User: How can a small protein grip a helical surface where methionine, leucine, valine and phenylalanine lie among charged residues? The target is a nuclear transport factor 2 family protein from Actinomycetota, and the design is a 93-residue minibinder.

Target: MAKEHPNVMIAREGFEAFEKGDMGWMDEHLSDDVVWHVGGNSKWAGAYEGKAKVLDMFVRQTQAMGSSPDVDIHDILGNDEHVVTLGTARATGPDGSSAEWKYVQVFHIKDGKAVEVWGMAENDAAVDPFLDRLPG

Starting binder: GLSLSEIRASGGKLSPIKKLILLYLYVKAKKIEGVDDYSDPKNREPSLIINYFKHMVAQSKLEKAEKEGDKKAAKKYKKKVKKLEKRIKEIEQ

Predicted starting complex, target first:
């Protein structure tokens, strides 16, 4: 296998760290001034500015779903500035509802840290109603 | 919800969501100017949060070093864990 770009490795390691609960790694690789954009038109959609607000959003979503989404990564591509991830996410809610959606997540990486992130579903209609039903 | 009593009772083992909450609390606590001065009573709780988070990270790195057979890193993180445990006891008094 050819060596991955360093920023691609950072993004791949980030998905692994989140899954394993390696919060030291996560703290090191999110900029203090990070902006995280949740796409679509659900009640969760919008820009979350700053590391504390982003983490608050992660906590609230995880609590609302009862668990983290299951993510199956198809590909991670990137260069000196940006990384694009392609995959499929699956989530269940506390009411027994579920959603499965293809996603694109774009990271702007500066000095080994995510400074801006955009998360986008292939089809917002496949996921927005599920997100709107979540408590919180 | 994650309280200092829950963190203390965990024995250093927290569920994934509680680890994420601890990271969130750590990020907020670090924003407090002068938080390192835990002789000031208002800094006691945020100082404990900071040191509990650092302890969790050091424990995780120690476990990884031991699993990988990295003796130099394991020695380093054992010392860090002990130092942090002493610091936590000092703040709790």
């Amino acid at each position: 296998m050819a060596k991955e770009h360093p920023n691609v490795m950072i993004a791949r390691e980030g998905f692994e760290a989140f899954e394993k609960g390696d919060m030291g790694w996560m703290d090191e690789h999110l900029s203090d001034d990070v902006v995280w954009h949740v796409g679509g038109n659900s009640k969760w959609a919008g820009a979350y500015e700053g590391k504390a607000k982003v983490l608050d959003m992660f906590v609230r979503q995880t609590q609302a779903m009862g668990s983290s989404p299951d993510v199956d990564i198809h590909d991670i591509l990137g260069n000196d500035e940006h990384v694009v991830t392609l995959g499929t996410a699956r989530a269940t809610g506390p009411d027994g509802s579920s959603a499965e959606w293809k996603y694109v997540q774009v990271f702007h990486i500066k000095d080994g840290k995510a400074v801006e992130v955009w998360g986008m579903a292939e089809n917002d209609a496949a996921v927005d109603p599920f997100l709107d039903r979540l408590p919180g | 919800g994650l309280s200092l009593s829950e963190i203390r009772a965990s024995g250093g083992k927290l569920s994934p969501i509680k680890k994420l909450i601890l990271l969130y609390l750590y990020v907020k606590a670090k924003k407090i100017e002068g938080v390192d001065d835990y002789s000031d009573p208002k800094n006691r709780e945020p100082s404990l949060i900071i040191n509990y988070f650092k302890h969790m990270v050091a424990q995780s790195k120690l476990e990884k070093a031991e699993k990988e057979g990295d003796k130099k890193a394991a020695k380093k993180y054992k010392k860090k864990v002990k130092k942090l445990e002493k610091r936590i006891k000092e703040i709790e008094q």

Advisor: It has to cover the greasy side chains while accommodating their polar neighbours. Initially, the binder's second helix lies across target Met23, Leu55, Phe58 and Val59, and its third reaches Met23 and Gly24. All structures and outcomes here come from computation rather than experiment.

User: What does the binder mutation L23F do?

Advisor: Predicted binding improves. Phe23 keeps leucine's contacts with target Met23, Asp27 and Leu55 and adds Met26, so the larger ring probably fills this patch more fully. This variant becomes the current lead.

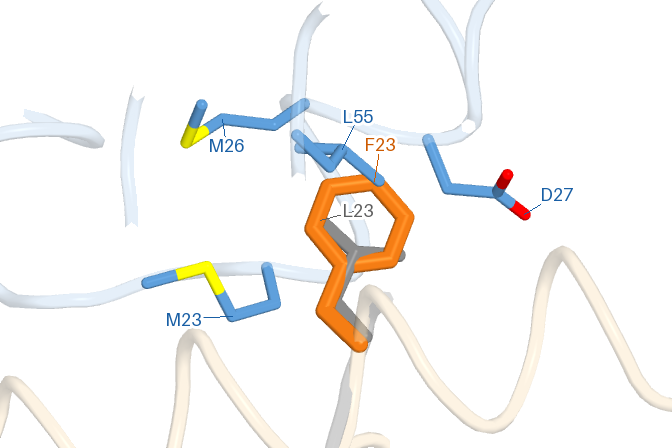
L23F beside target Met23, Met26, Asp27 and Leu55, with the old side chain gray, the new one orange and target residues blue. In every panel, a dashed line is a polar contact in that particular model; a bond that most other predictions lack is treated as absent in the text.

User: What about L20F/Y26D on that lead?

Advisor: Predicted binding falls sharply, and no reliable complex emerges. In the lead, Leu20 nestles against target Met23, Phe58 and Val59, while Tyr26 grazes Asp27. Crowding by the ring or repulsion between the aspartates could be responsible.

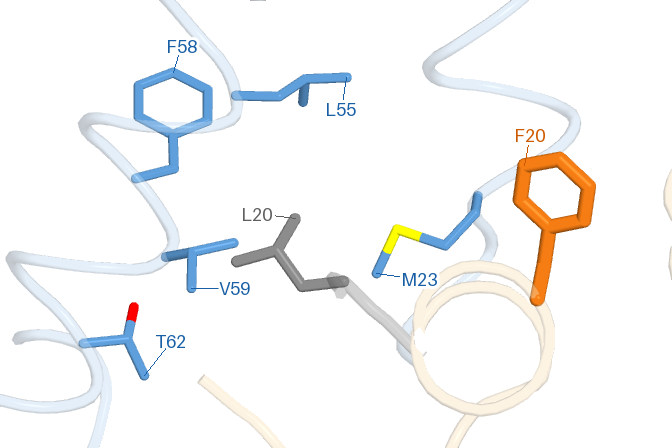
L20F overlaid on the earlier pose, near target Met23, Phe58 and Val59.

User: And Y24L/S60D?

Advisor: This pair improves predicted binding and is carried forward. Leu24 meets target Ala52, Leu55 and Asp56, as tyrosine did. Ser60 had no stable contact, and Asp60 sits near target Asp22, a like charge. These contacts don't explain the gain, and neither mutation can take sole credit.

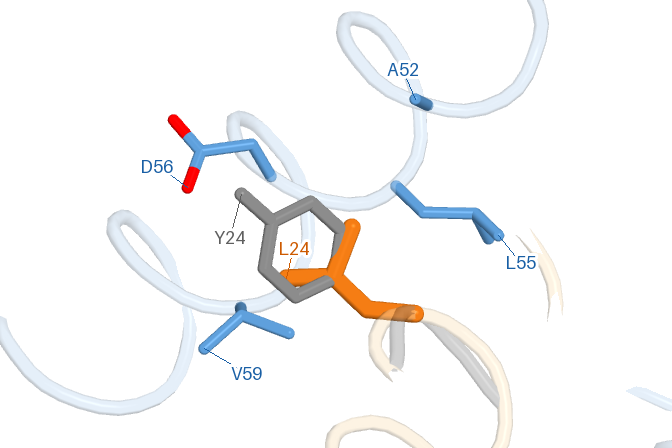
Y24L with target Ala52, Leu55, Asp56 and Val59.

User: How does Y26V/K28P fare?

Advisor: Predicted binding is greatly reduced, with no trustworthy placement. Tyr26 and Lys28 only brush target Asp27 and Ala52, respectively. Proline lacks the backbone NH that a helix needs, so it may distort the main binding helix, though valine could contribute.

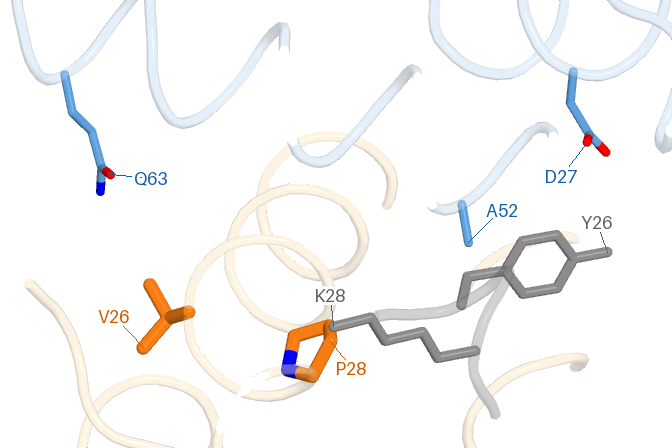
K28P and Y26V overlaid on the earlier pose, with target Asp27 and Ala52.

User: What happens with I17L?

Advisor: Predicted binding is essentially unchanged, so the lead stays. Leu17 retains target Thr62 and Gln63 but loses Val59, while binder Lys19 picks up Met23. This position seems tolerant of a change in branching.

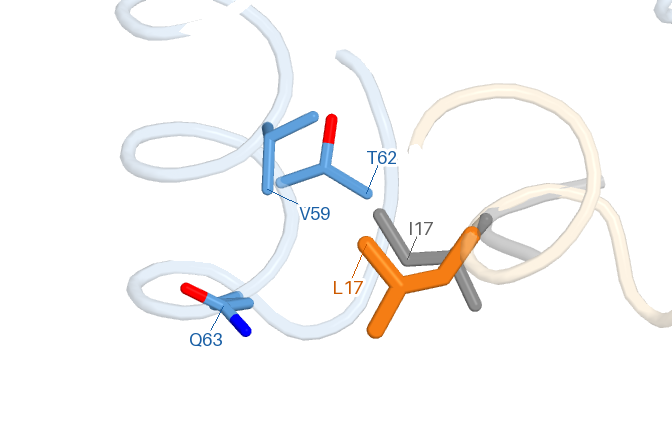
I17L next to target Val59, Thr62 and Gln63.

User: And K31F/V57S?

Advisor: There is a large drop in predicted binding, and the pose becomes uncertain. Lys31 only skims target Ala52, while Val57 on the third helix rests on Gly24. Serine may remove useful nonpolar cover from that glycine, or phenylalanine may be awkward at the edge.

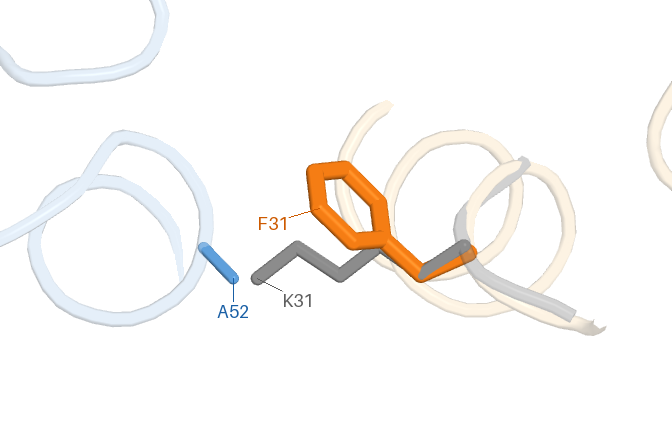
K31F overlaid on the earlier pose, near target Ala52.

User: What does I21K/E33Y do?

Advisor: It leaves predicted binding about the same and is not adopted. Lys21 touches target Val59 as isoleucine did, plausibly through its hydrocarbon stem. Loop position 33 makes no lasting target contact as either glutamate or tyrosine.

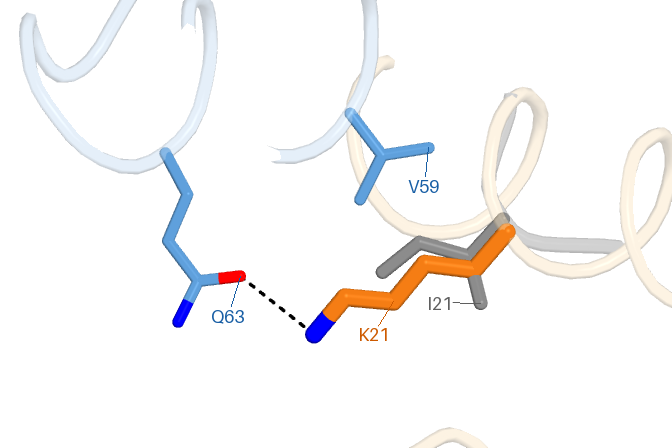
I21K with target Val59 and Gln63.

User: How about L20Y/F53M?

Advisor: Predicted binding is much reduced. Tyr20 hydrogen-bonds to the backbone of target Phe18 and gains Gly21, Met26 and Leu55, but loses Met23. Met53 touches Met23 as phenylalanine did, while binder Val27 loses Leu55. The added contacts may reflect a strained fit, though either mutation could be costly.

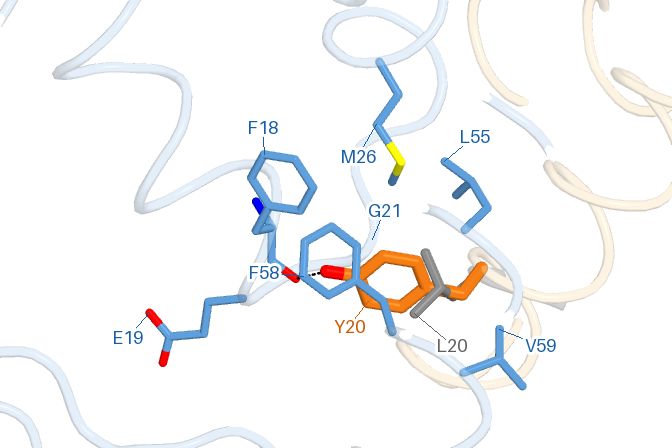
L20Y among target Phe18, Gly21, Met26, Leu55, Phe58 and Val59.

User: What about K19L?

Advisor: Predicted binding drops steeply. Leu19 keeps lysine's contact with target Gly21 and adds Met23, while binder Met56 loses Met23. The contacts don't clearly explain so large an effect. Positive charge may help near target Glu19 and Asp22, although no salt bridge appears.

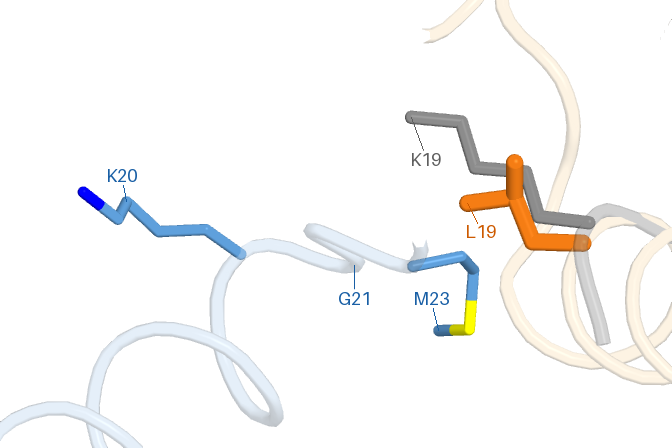
K19L beside target Lys20, Gly21 and Met23.

User: And L20V/K31A?

Advisor: Together they strongly reduce predicted binding. Val20 still meets target Met23 and Val59 but no longer Phe58, and Ala31 loses lysine's slight touch on Ala52. Binder Ile17 also loses Gln63. Valine may be too short for this site, but its effect isn't isolated.

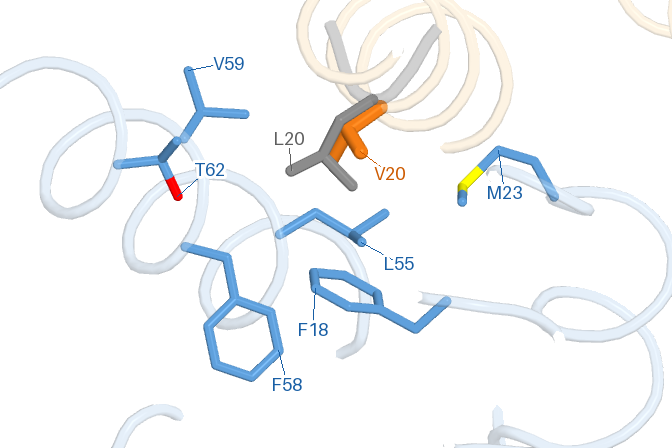
L20V with target Met23, Phe58 and Val59.

User: What comes of I17H/K19R?

Advisor: Predicted binding is improved, making this the current lead. His17 preserves isoleucine's contacts with target Val59, Thr62 and Gln63. Arg19 stays against Gly21 and adds a hydrogen bond to its backbone, while binder Pro16 gains target Lys20. That bond is a plausible contributor, but the mutations share the credit.

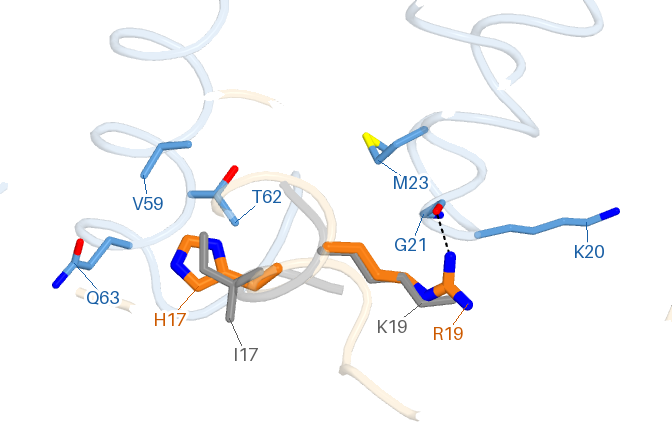
I17H and K19R with target Lys20, Gly21, Val59, Thr62 and Gln63.

User: What does L20N do to this lead?

Advisor: It cuts predicted binding severely, leaving no dependable pose. In this lead, Leu20 sits among target Phe18, Met23, Phe58 and Val59. Asparagine is similar in size, but its amide would probably give up water without finding good partners there.

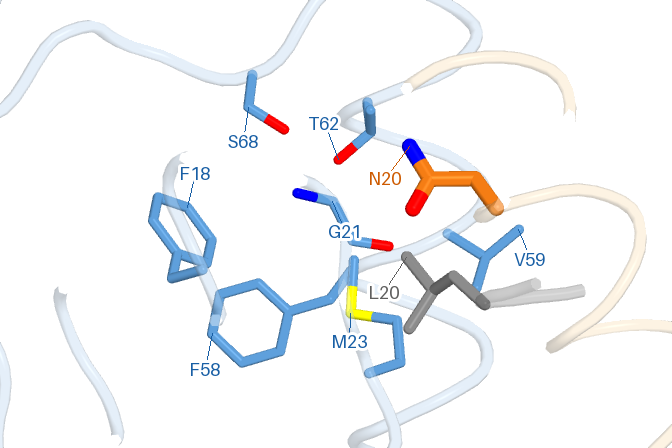
L20N with target Phe18, Met23, Phe58 and Val59.

User: And L20F alone?

Advisor: Predicted binding is again far lower. Phe20 keeps all of leucine's partners and adds target Leu55, so lost contact isn't the explanation. The pocket appears to select for shape as well as greasiness, with a rigid ring fitting less comfortably.

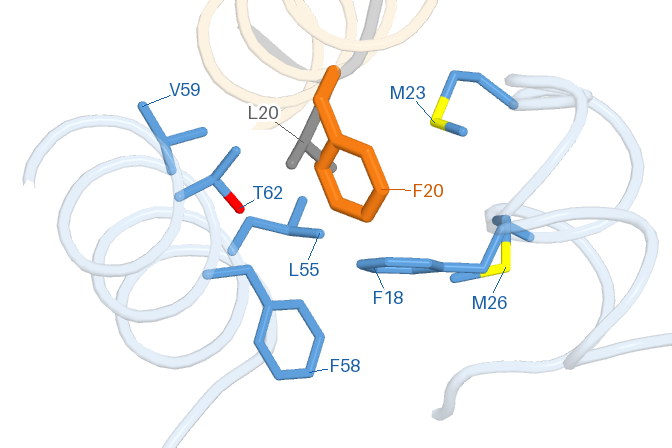
L20F among target Phe18, Met23, Leu55, Phe58 and Val59.

User: What about L20F/F23W?

Advisor: Predicted binding is reduced against the lead, though less than with L20F alone. Phe20 has the same partners as leucine. Trp23 retains phenylalanine's contacts, reaches target Leu30 and hydrogen-bonds to Asp27, while binder Pro16 and Arg19 lose contacts with target Lys20 and Gly21. Tryptophan may partly offset the cost of Phe20, but its effect alongside Leu20 is unknown.

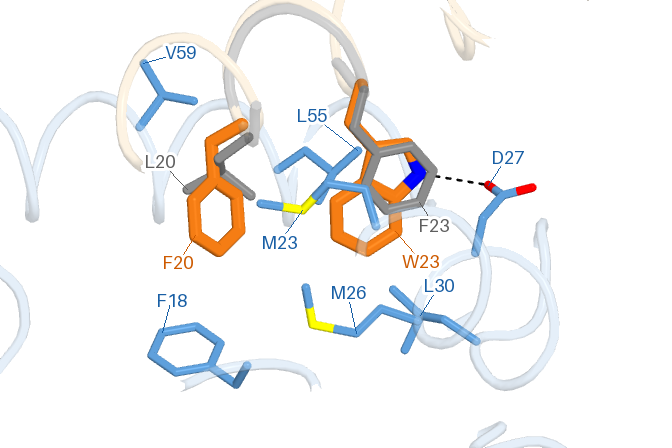
F23W and L20F with target Phe18, Met23, Met26, Asp27, Leu30 and Leu55.

User: How does P16N/L24R turn out?

Advisor: Predicted binding declines. Asn16 trades proline's contact with target Lys20 for a hydrogen bond to the Glu19 backbone. Arg24 forms a salt bridge with Asp56 but loses leucine's contact with Ala52. Binder His17 gains a hydrogen bond to Thr62, and Arg19 no longer rests on Gly21. The new polar bonds may not repay the lost packing and the cost of shedding water.

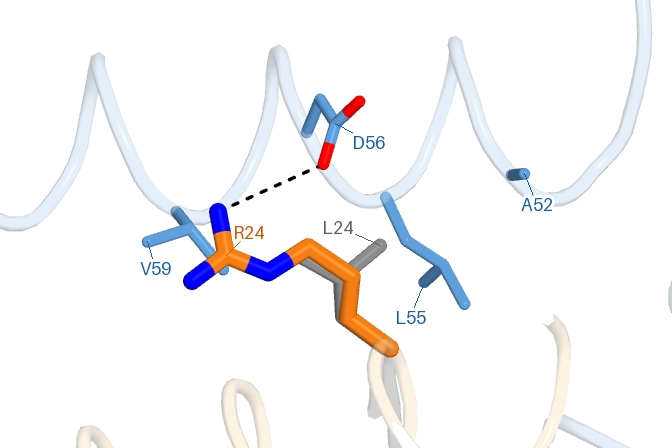
L24R with target Ala52, Leu55, Asp56 and Val59.

User: And F23Y/F53Y?

Advisor: Predicted binding is greatly reduced, with no convincing arrangement of the complex. Both phenylalanines lie against target Met23 in the lead, and Phe23 also meets Met26, Asp27 and Leu55. Either added hydroxyl could be buried without a partner.

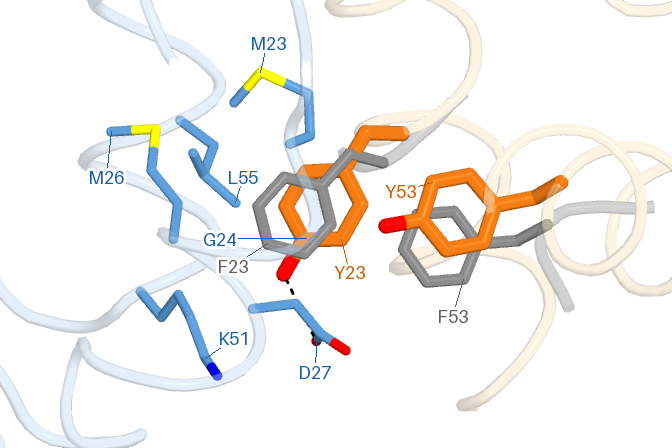
F23Y and F53Y overlaid with target Met23, Gly24, Met26, Asp27 and Leu55.

User: Which design comes out best overall?

Advisor: The one carrying I17H/K19R/L23F/Y24L/S60D. Its predicted binding is greatly improved over the start, and its interface is modelled with confidence.

Final binder: GLSLSEIRASGGKLSPHKRLILFLLYVKAKKIEGVDDYSDPKNREPSLIINYFKHMVAQDKLEKAEKEGDKKAAKKYKKKVKKLEKRIKEIEQ

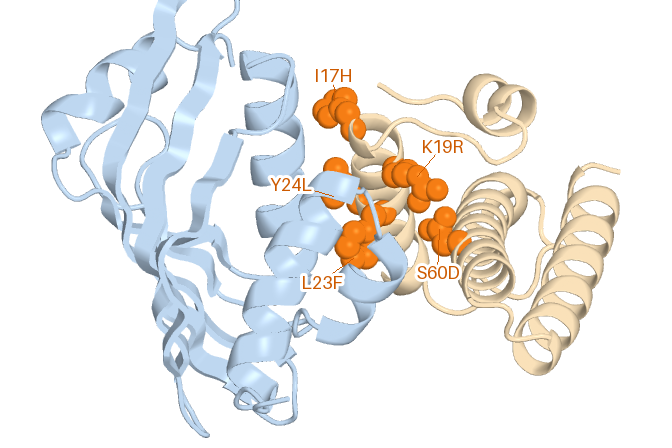
The final complex, with the target pale blue, the binder pale orange and side chains that differ from the start as orange spheres.

User: What does this target want from a binder?

Advisor: The predictions favor a closely fitted nonpolar face on an unbroken helix. Binder position 20 is best served by leucine, against target Phe18, Met23, Phe58 and Val59. Position 23 suits an aromatic ring, with phenylalanine spanning Met23, Met26 and Leu55. Leu24 and Val27 cover Ala52 and Leu55, while Phe53, Met56 and Val57 on the third helix cover Met23 and Gly24.

At the rim, the predictions favor a long, positive side chain at position 19, where arginine can bond to the target's Gly21 backbone. Positions 17 and 21 appear more permissive.

They argue against asparagine or aromatic rings at position 20 and leucine at 19. Combined mutations also suggest caution with valine at 20, proline in the middle of the binding helix, and added hydroxyls around target Met23 and Gly24. Extra contacts, even hydrogen bonds or a salt bridge, do not guarantee improved predicted binding.